The target is a thioredoxin, a member of a family of small redox proteins. The site spans an exposed β-strand, a neighbouring helix and nearby loops, and it is rich in charged side chains.

Target sequence: MERFEDLITSNIPVLVDFFAEWCGPCKAMKPILEELKGIKGEKVRIVKVDVDKHKEIAAYYQIQSVPTLMIFKNGKQLWRQSGVMRANDLSTILAQYE

The starting binder is a nanobody, numbered sequentially rather than by an antibody scheme: EVKLVESGGGLVQPGGSLRLSCAASGFTFSSYAMAWYRQTPGKQRDLVADISSSGSTYYGDSVKGRFTISRDNTKNTVYLQMNSLKPEDTAVYYCTAEPEDGGIYRFDQRSWGQGTQVTVSS

Computed backbone of the complex, before any changes:
Amino acid sequence: MERFEDLITSNIPVLVDFFAEWCGPCKAMKPILEELKGIKGEKVRIVKVDVDKHKEIAAYYQIQSVPTLMIFKNGKQLWRQSGVMRANDLSTILAQYE
Amino acid sequence: EVKLVESGGGLVQPGGSLRLSCAASGFTFSSYAMAWYRQTPGKQRDLVADISSSGSTYYGDSVKGRFTISRDNTKNTVYLQMNSLKPEDTAVYYCTAEPEDGGIYRFDQRSWGQGTQVTVSS
Repeated sequence: MERFEDLITSNIPVLVDFFAEWCGPCKAMKPILEELKGIKGEKVRIVKVDVDKHKEIAAYYQIQSVPTLMIFKNGKQLWRQSGVMRANDLSTILAQYE
Repeated sequence: EVKLVESGGGLVQPGGSLRLSCAASGFTFSSYAMAWYRQTPGKQRDLVADISSSGSTYYGDSVKGRFTISRDNTKNTVYLQMNSLKPEDTAVYYCTAEPEDGGIYRFDQRSWGQGTQVTVSS
């Protein structure tokens, strides 16, 4: 298991899905992330973070609702949005940071 | 080393039933969410159903009411009961495991079973 800090230093965009087990809409993100991976292949890394098991990370990034999606590259947060999103919309956003 | 072995697939007529099994080893089964995905040629893998470590379930819209996911923590096995099967359910069905106790992981590097073929045809 890699540390979160190491995962976000990638020079390939890292999409982070902050989720919780109690979060019904978070389940809808799973097939969307599969579709996105099919579109982007190795141009994206996809990481999931359980906010209940990593409250310190959730607090640092001020995660107030789930799902919350963030894009990192080279250790920097480039983008964030709360709520479920479609794979095509995410793909378009990721293209800005490739 | 996570190991997932699916079984129970086969050829069945429309309206028939099948029960898939996924035997798991190499991790603490009771601490993992388990899921079934399916894939038809030329398409992406679709989430069919998942079940949390606490037993909470989720079903894709196309199978809701017809399929039931369950788990037996004493046998380290997750099941998919598939009823009222339709030709559209024809696919390779895959089992996957998601850690709930680790909390951070590469979603795009999850372990998958080899799959079991389900064919619904007259």

All structures here are predicted, and every verdict on binding is computed from them rather than measured.

At the start, the binder's CDR3 loop lies along the target strand, with Gly103, Tyr105 and Phe107 making backbone hydrogen bonds to target Asp50, Lys48 and Ile46. CDR2 and the framework meet the helix. Each variant is built on and compared with the baseline, the best design so far.

Q: Briefly: Y58A and binding?

A: It greatly impairs predicted binding. In CDR2, Tyr58 rests against target Lys27, and with alanine there the binder has no reliable placement. The starting design may depend on the ring's support at the helix.

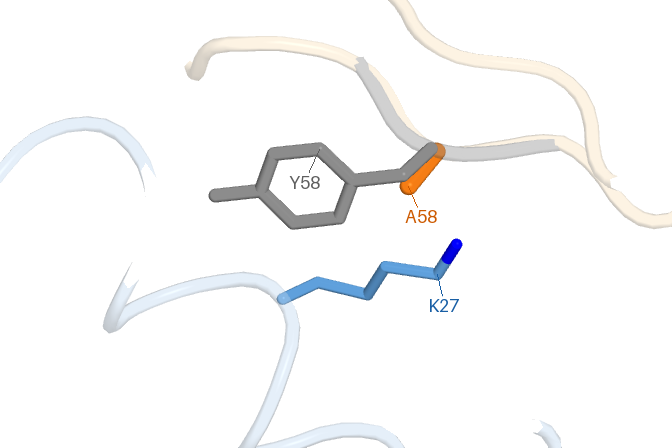
Y58A near target Lys27, overlaid on the earlier design's pose, with the old side chain gray, the new one orange and the target blue. Throughout, dashed lines are the polar contacts of just the one model drawn; the discussion ignores those that don't recur across predictions.

Q: How would D108F change the binder's engagement with the target?

A: It is predicted to weaken engagement sharply. Asp108 in CDR3 forms a salt bridge with target Lys37 and touches Arg45 and Ile46. The variant yields no trustworthy complex, perhaps because a bulky, uncharged ring suits this basic patch poorly.

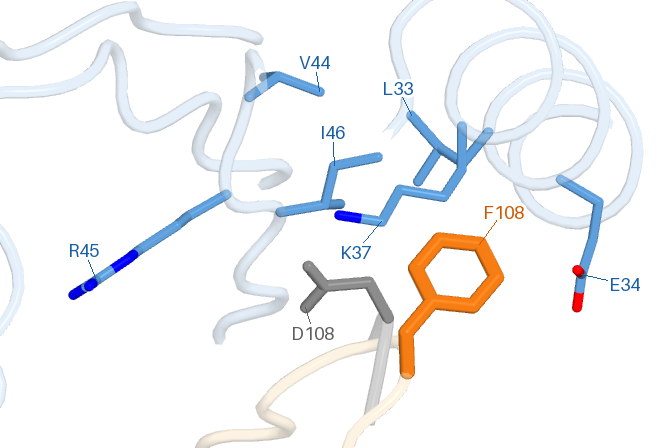
D108F with target Lys37, Arg45 and Ile46.

Q: In the computational model, do R106P, F107W and R110L tighten or loosen the complex?

A: They loosen the modelled complex greatly. In the baseline's CDR3, Arg106 touches target Leu7 and Arg45, Phe107 sits between helix and strand, and Arg110 pairs with target Glu34. The variant's placement is uncertain, and no single substitution can be blamed.

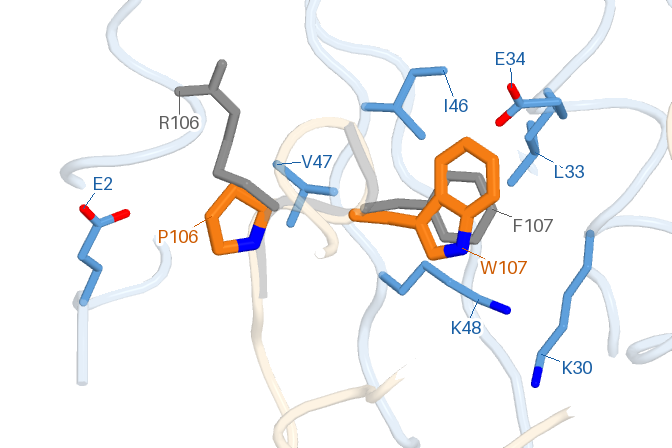
F107W and R106P with target Glu2, Leu33, Glu34, Ile46 and Lys48.

Q: What does R110T do to binding?

A: It improves predicted binding and becomes the baseline. The salt bridge to target Glu34 goes, and threonine only grazes Lys37. Elsewhere, binder Glu98 gains a salt bridge to target Lys48, while Asp101 and Arg106 reach target Met1. The benefit may come from the loop settling differently.

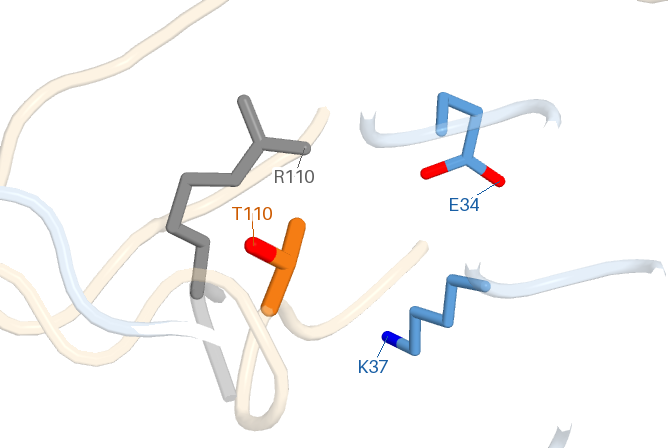
R110T with target Glu34 and Lys37.

Q: How would F107G change engagement?

A: Computed engagement stays about the same, so the substitution is not kept. The ring's contacts with target Leu33, Glu34, Ile46 and Lys48 vanish, as does a salt bridge from binder Arg45 to Glu34, but the backbone bond to Ile46 survives. New contacts may compensate: binder Ser54 and Thr110 hydrogen-bond to target Lys53 and Glu34, and Ile104 meets target Val49.

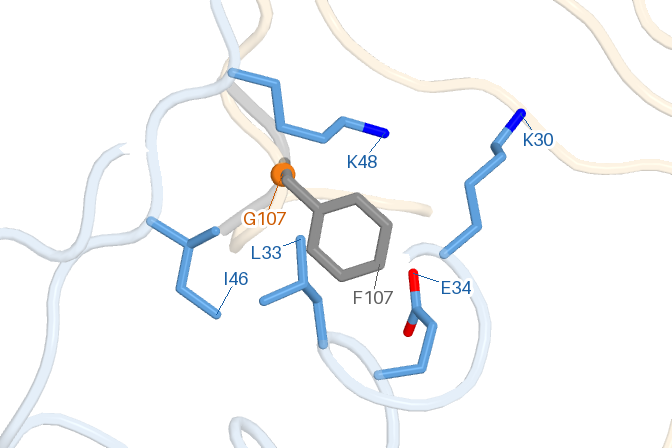
F107G with target Leu33, Glu34, Ile46 and Lys48.

Q: On this baseline, does Y58A tighten or loosen the complex?

A: Neither; the modelled complex fares about the same, and the baseline stands. Alanine gives up most of the contact with target Lys27. The same substitution is costly in the starting design, so R110T appears to make the ring dispensable.

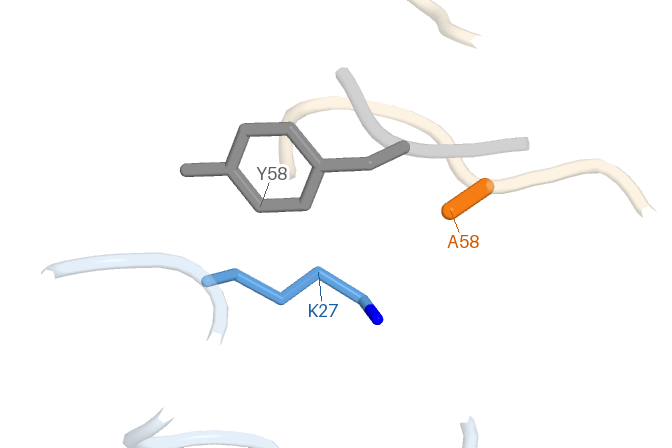
Y58A with target Lys27.

Q: Briefly: Y105T and binding?

A: Predicted binding is much poorer. Threonine keeps the backbone bond to target Lys48 but loses the ring's packing against Phe19 and Lys48. Binder Glu98 also loses its salt bridge to that lysine, suggesting that the ring helps hold the long side chain in place.

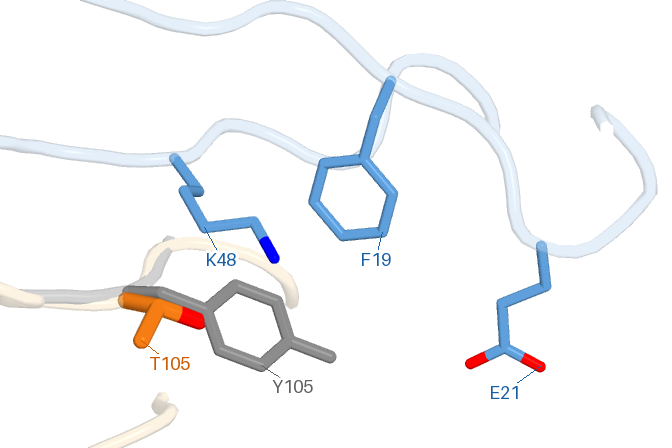
Y105T with target Phe19, Glu21 and Lys48.

Q: How would D101E affect engagement?

A: It leaves predicted engagement essentially unchanged and is not carried forward. The longer CDR3 side chain still touches target Met1 and adds a hydrogen bond to its backbone. Binder Asp50 gains a salt bridge to target Lys27, and Ile104 meets target Val49. Added contacts need not make a better design.

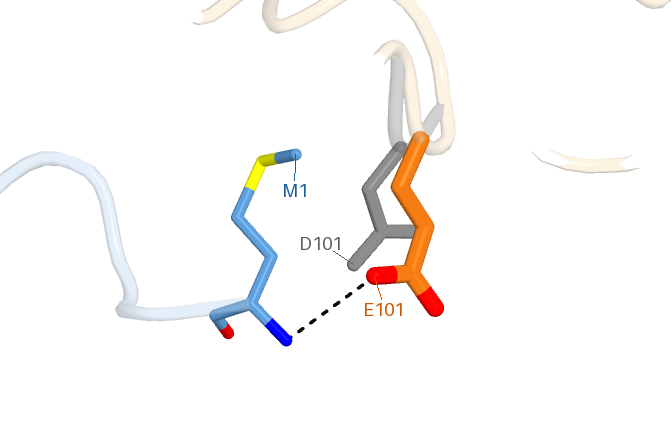
D101E with target Met1.

Q: Do S56H, G103Q and D108M tighten or loosen the complex?

A: They loosen the computed complex severely, leaving no dependable arrangement. In the baseline, CDR2's Ser56 hydrogen-bonds to target Glu21, while Gly103 and Asp108 pair with the backbone of target Asp50 and Ile46. Larger side chains could disturb these bonds, but their separate effects are unknown.

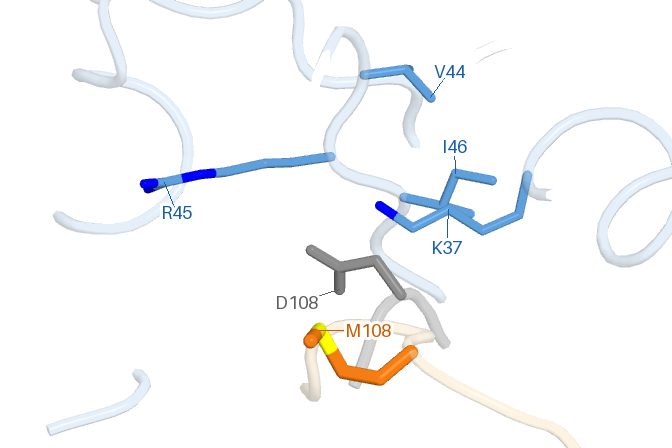
D108M with target Lys37, Val44, Arg45 and Ile46.

Q: What do E98Q, R106L and F107G do to binding?

A: Together they improve predicted binding, and all enter the baseline. Gln98 trades a salt bridge with target Lys48 for hydrogen bonds to both Glu34 and Lys48. Leu106 stays against target Met1 and Leu7, shedding a salt bridge to Glu2 but also a positive charge near target Arg45. Gly107 retains the backbone bond to Ile46, and binder Asp108 gains a salt bridge to target Arg45. Relief of repulsion may help. F107G alone is about neutral, so the gain probably needs at least one of its partners.

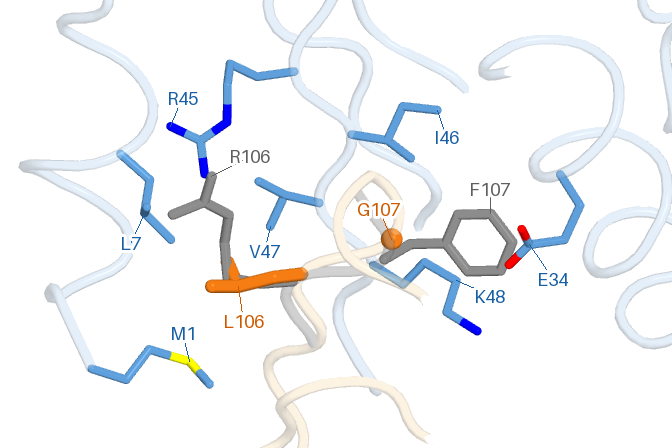
R106L and F107G with target Met1, Leu7, Arg45 and Ile46.

Q: How would S56K, G107Y and T110K change engagement?

A: Expected engagement weakens greatly, and the binder cannot be placed with confidence. The replaced residues hydrogen-bond to target Glu21, Ile46 and Glu34, respectively. Lysines near glutamates look attractive, but their length or the tyrosine's bulk may not fit here.

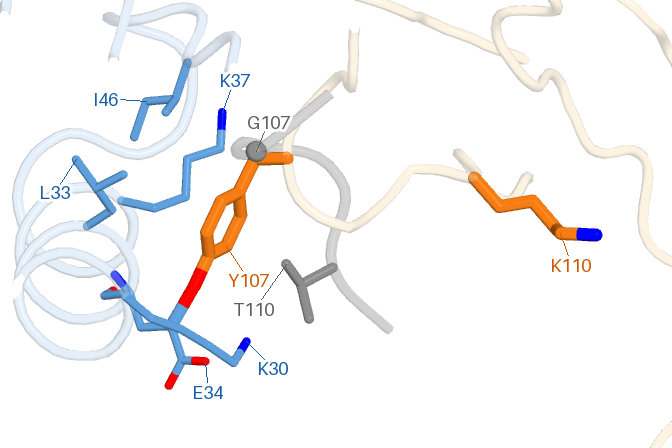
G107Y and T110K with target Leu33, Glu34, Lys37 and Ile46.

Q: In the model, do A35G and L106I tighten or loosen the complex?

A: The predicted complex is far looser, with no well-defined pose. Ala35 in CDR1 has no steady target contact, while Leu106 lies against target Met1 and Leu7. Glycine might unsettle the binder's fold, or β-branched isoleucine might fit poorly; the contacts do not decide the matter.

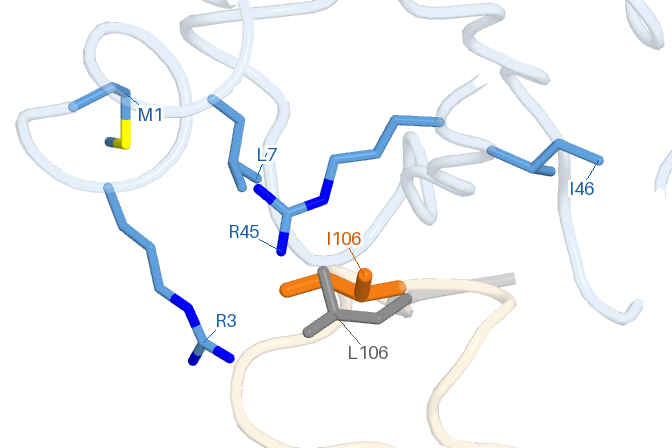
L106I with target Met1, Arg3, Leu7 and Arg45.

Q: Briefly: Y58A plus G102N, and binding?

A: The pair improves predicted binding and joins the baseline. Ala58 leaves target Lys27 and only brushes Lys30. Asn102 in CDR3 keeps glycine's backbone hydrogen bond to target His54, and binder Ser56 loses its bond to Glu21. These contacts do not explain the gain, and neither substitution is tested alone on this background.

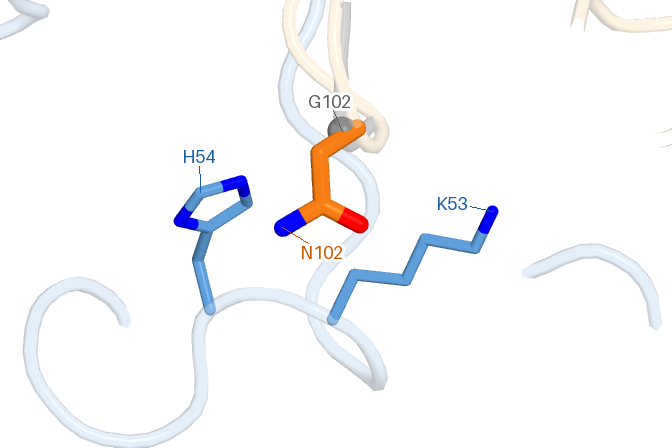
G102N with target Lys53 and His54.

Q: How would D108E change engagement?

A: It weakens modelled engagement greatly. Glutamate preserves the salt bridge to target Arg45 and a hydrogen bond to the backbone of Ile46, but loses the backbone-to-backbone pairing and the packing with Ile46. The extra methylene probably shifts the main chain, so charge alone seems insufficient.

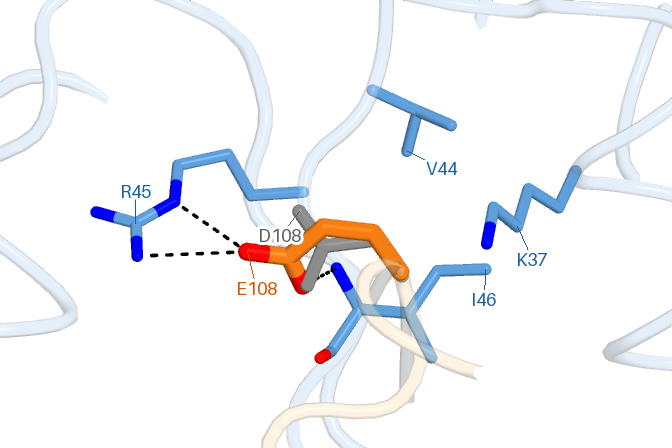
D108E with target Lys37, Arg45 and Ile46.

Q: Do N102S, G107D and T110R tighten or loosen the complex?

A: They loosen it drastically in the model, and no credible pose emerges. In the baseline these positions hydrogen-bond to target His54, Ile46 and Glu34. Restoring Arg110 reverses an earlier gain, but the other substitutions may also contribute.

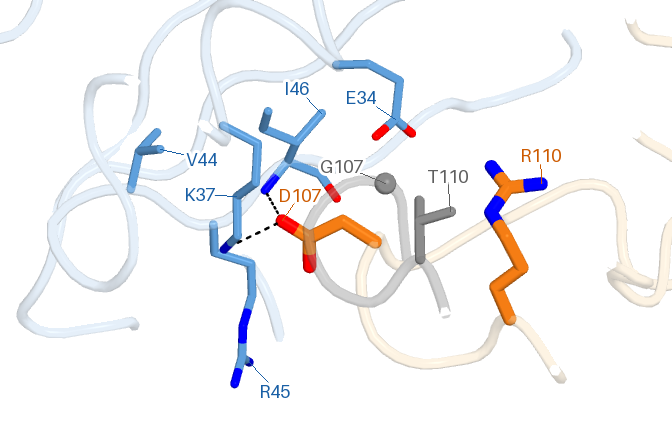
G107D and T110R with target Glu34, Lys37, Arg45 and Ile46.

Q: What does E100S do to binding?

A: It severely impairs predicted binding, although both residues at this CDR3 position merely skim target Met1. Binder Gln98 loses its hydrogen bond to target Glu34, while Ser56 and Ala58 gain contacts with target Glu21 and Lys27. The direct contacts do not explain the drop; the glutamate may matter through loop shape or overall charge.

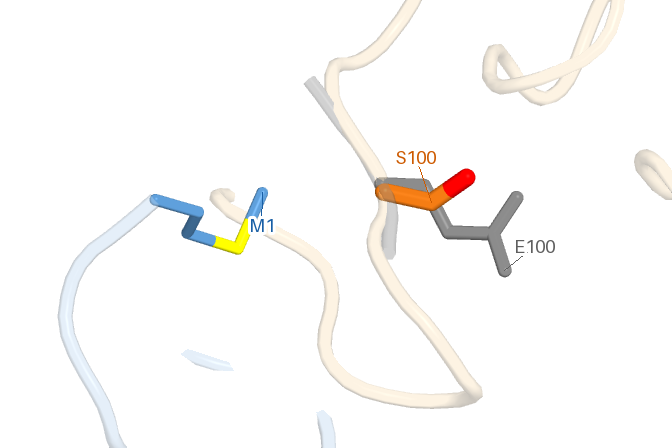
E100S with target Met1.

Q: How would A58Y and G107D change engagement?

A: Predicted engagement is far weaker. Tyr58 returns to target Lys27, and Asp107 keeps the backbone pairing while adding contacts with target Lys37 and Ile46. However, binder Gln98 loses its bonds to Glu34 and Lys48, and framework Tyr37 leaves target Pro31. The local gains may come at the expense of the wider fit.

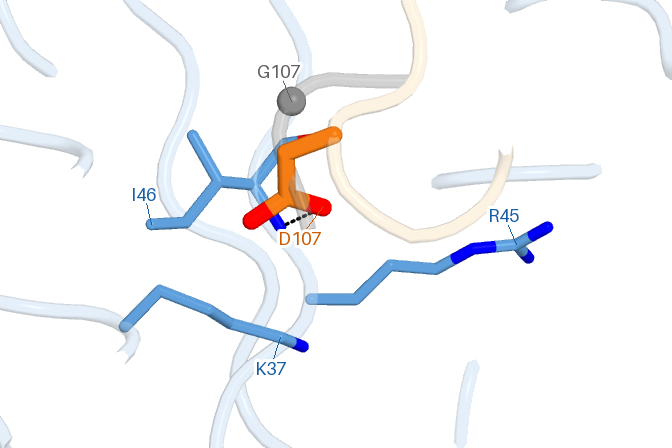
G107D with target Lys37, Arg45 and Ile46.

Q: Does D101P tighten or loosen the complex?

A: It loosens the computed complex greatly. Asp101 rests against target Met1, whereas the proline variant has no reliable placement. Since glutamate is tolerated here on an earlier baseline, either the lost charge or proline's rigid backbone could be responsible.

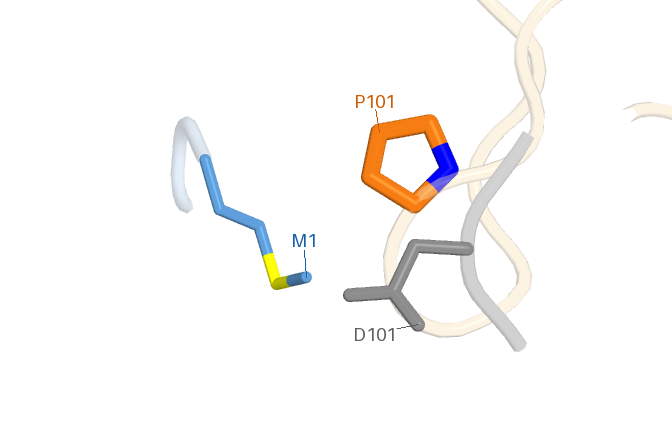
D101P with target Met1.

The best design carries Y58A, E98Q, G102N, R106L, F107G and R110T. It is predicted to bind far better than the starting design, and its interface is modelled with confidence.

Final sequence: EVKLVESGGGLVQPGGSLRLSCAASGFTFSSYAMAWYRQTPGKQRDLVADISSSGSTAYGDSVKGRFTISRDNTKNTVYLQMNSLKPEDTAVYYCTAQPEDNGIYLGDQTSWGQGTQVTVSS

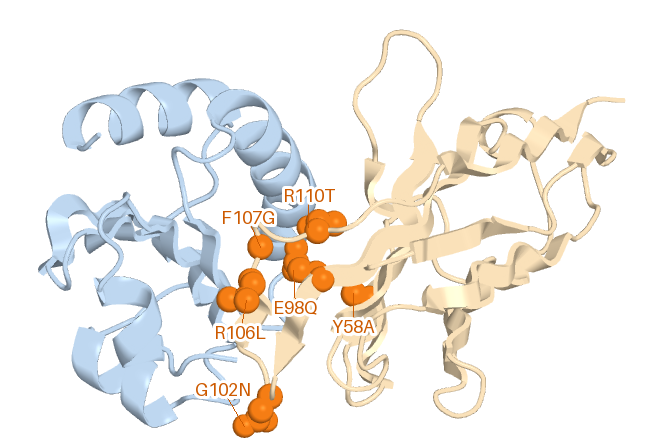
The whole final complex, with the target pale blue, the binder pale orange and the side chains that differ from the start as orange spheres.

The predictions favor a CDR3 that pairs its backbone with the target strand, through binder positions 103, 105, 107 and 108 against target Asp50, Lys48 and Ile46. The clearest side-chain preferences are an aromatic ring at 105, over target Phe19 and Lys48, and a short acidic aspartate at 108, beside target Lys37 and Arg45. Hydrophobic Ile104 and Leu106 cover target Met1, Leu7 and Val49. Neutral, polar Gln98 and Thr110 hydrogen-bond to target Glu34, while framework Tyr37, Leu47 and Trp112 rest on the helix. With Thr110 present, glycine suffices at 107 and alanine at 58, and Asn102 is favored in company with Ala58.

The predictions disfavor trading the ring at 105 for threonine, lengthening Asp108, and replacing the acidic residues at 100 and 101 with serine and proline, respectively. Combinations that refill position 107 or put a long basic side chain at 110 also fare poorly, though the blame there is shared. Overall, they favor preserving the backbone pairing and its surrounding hydrogen bonds over adding local contacts.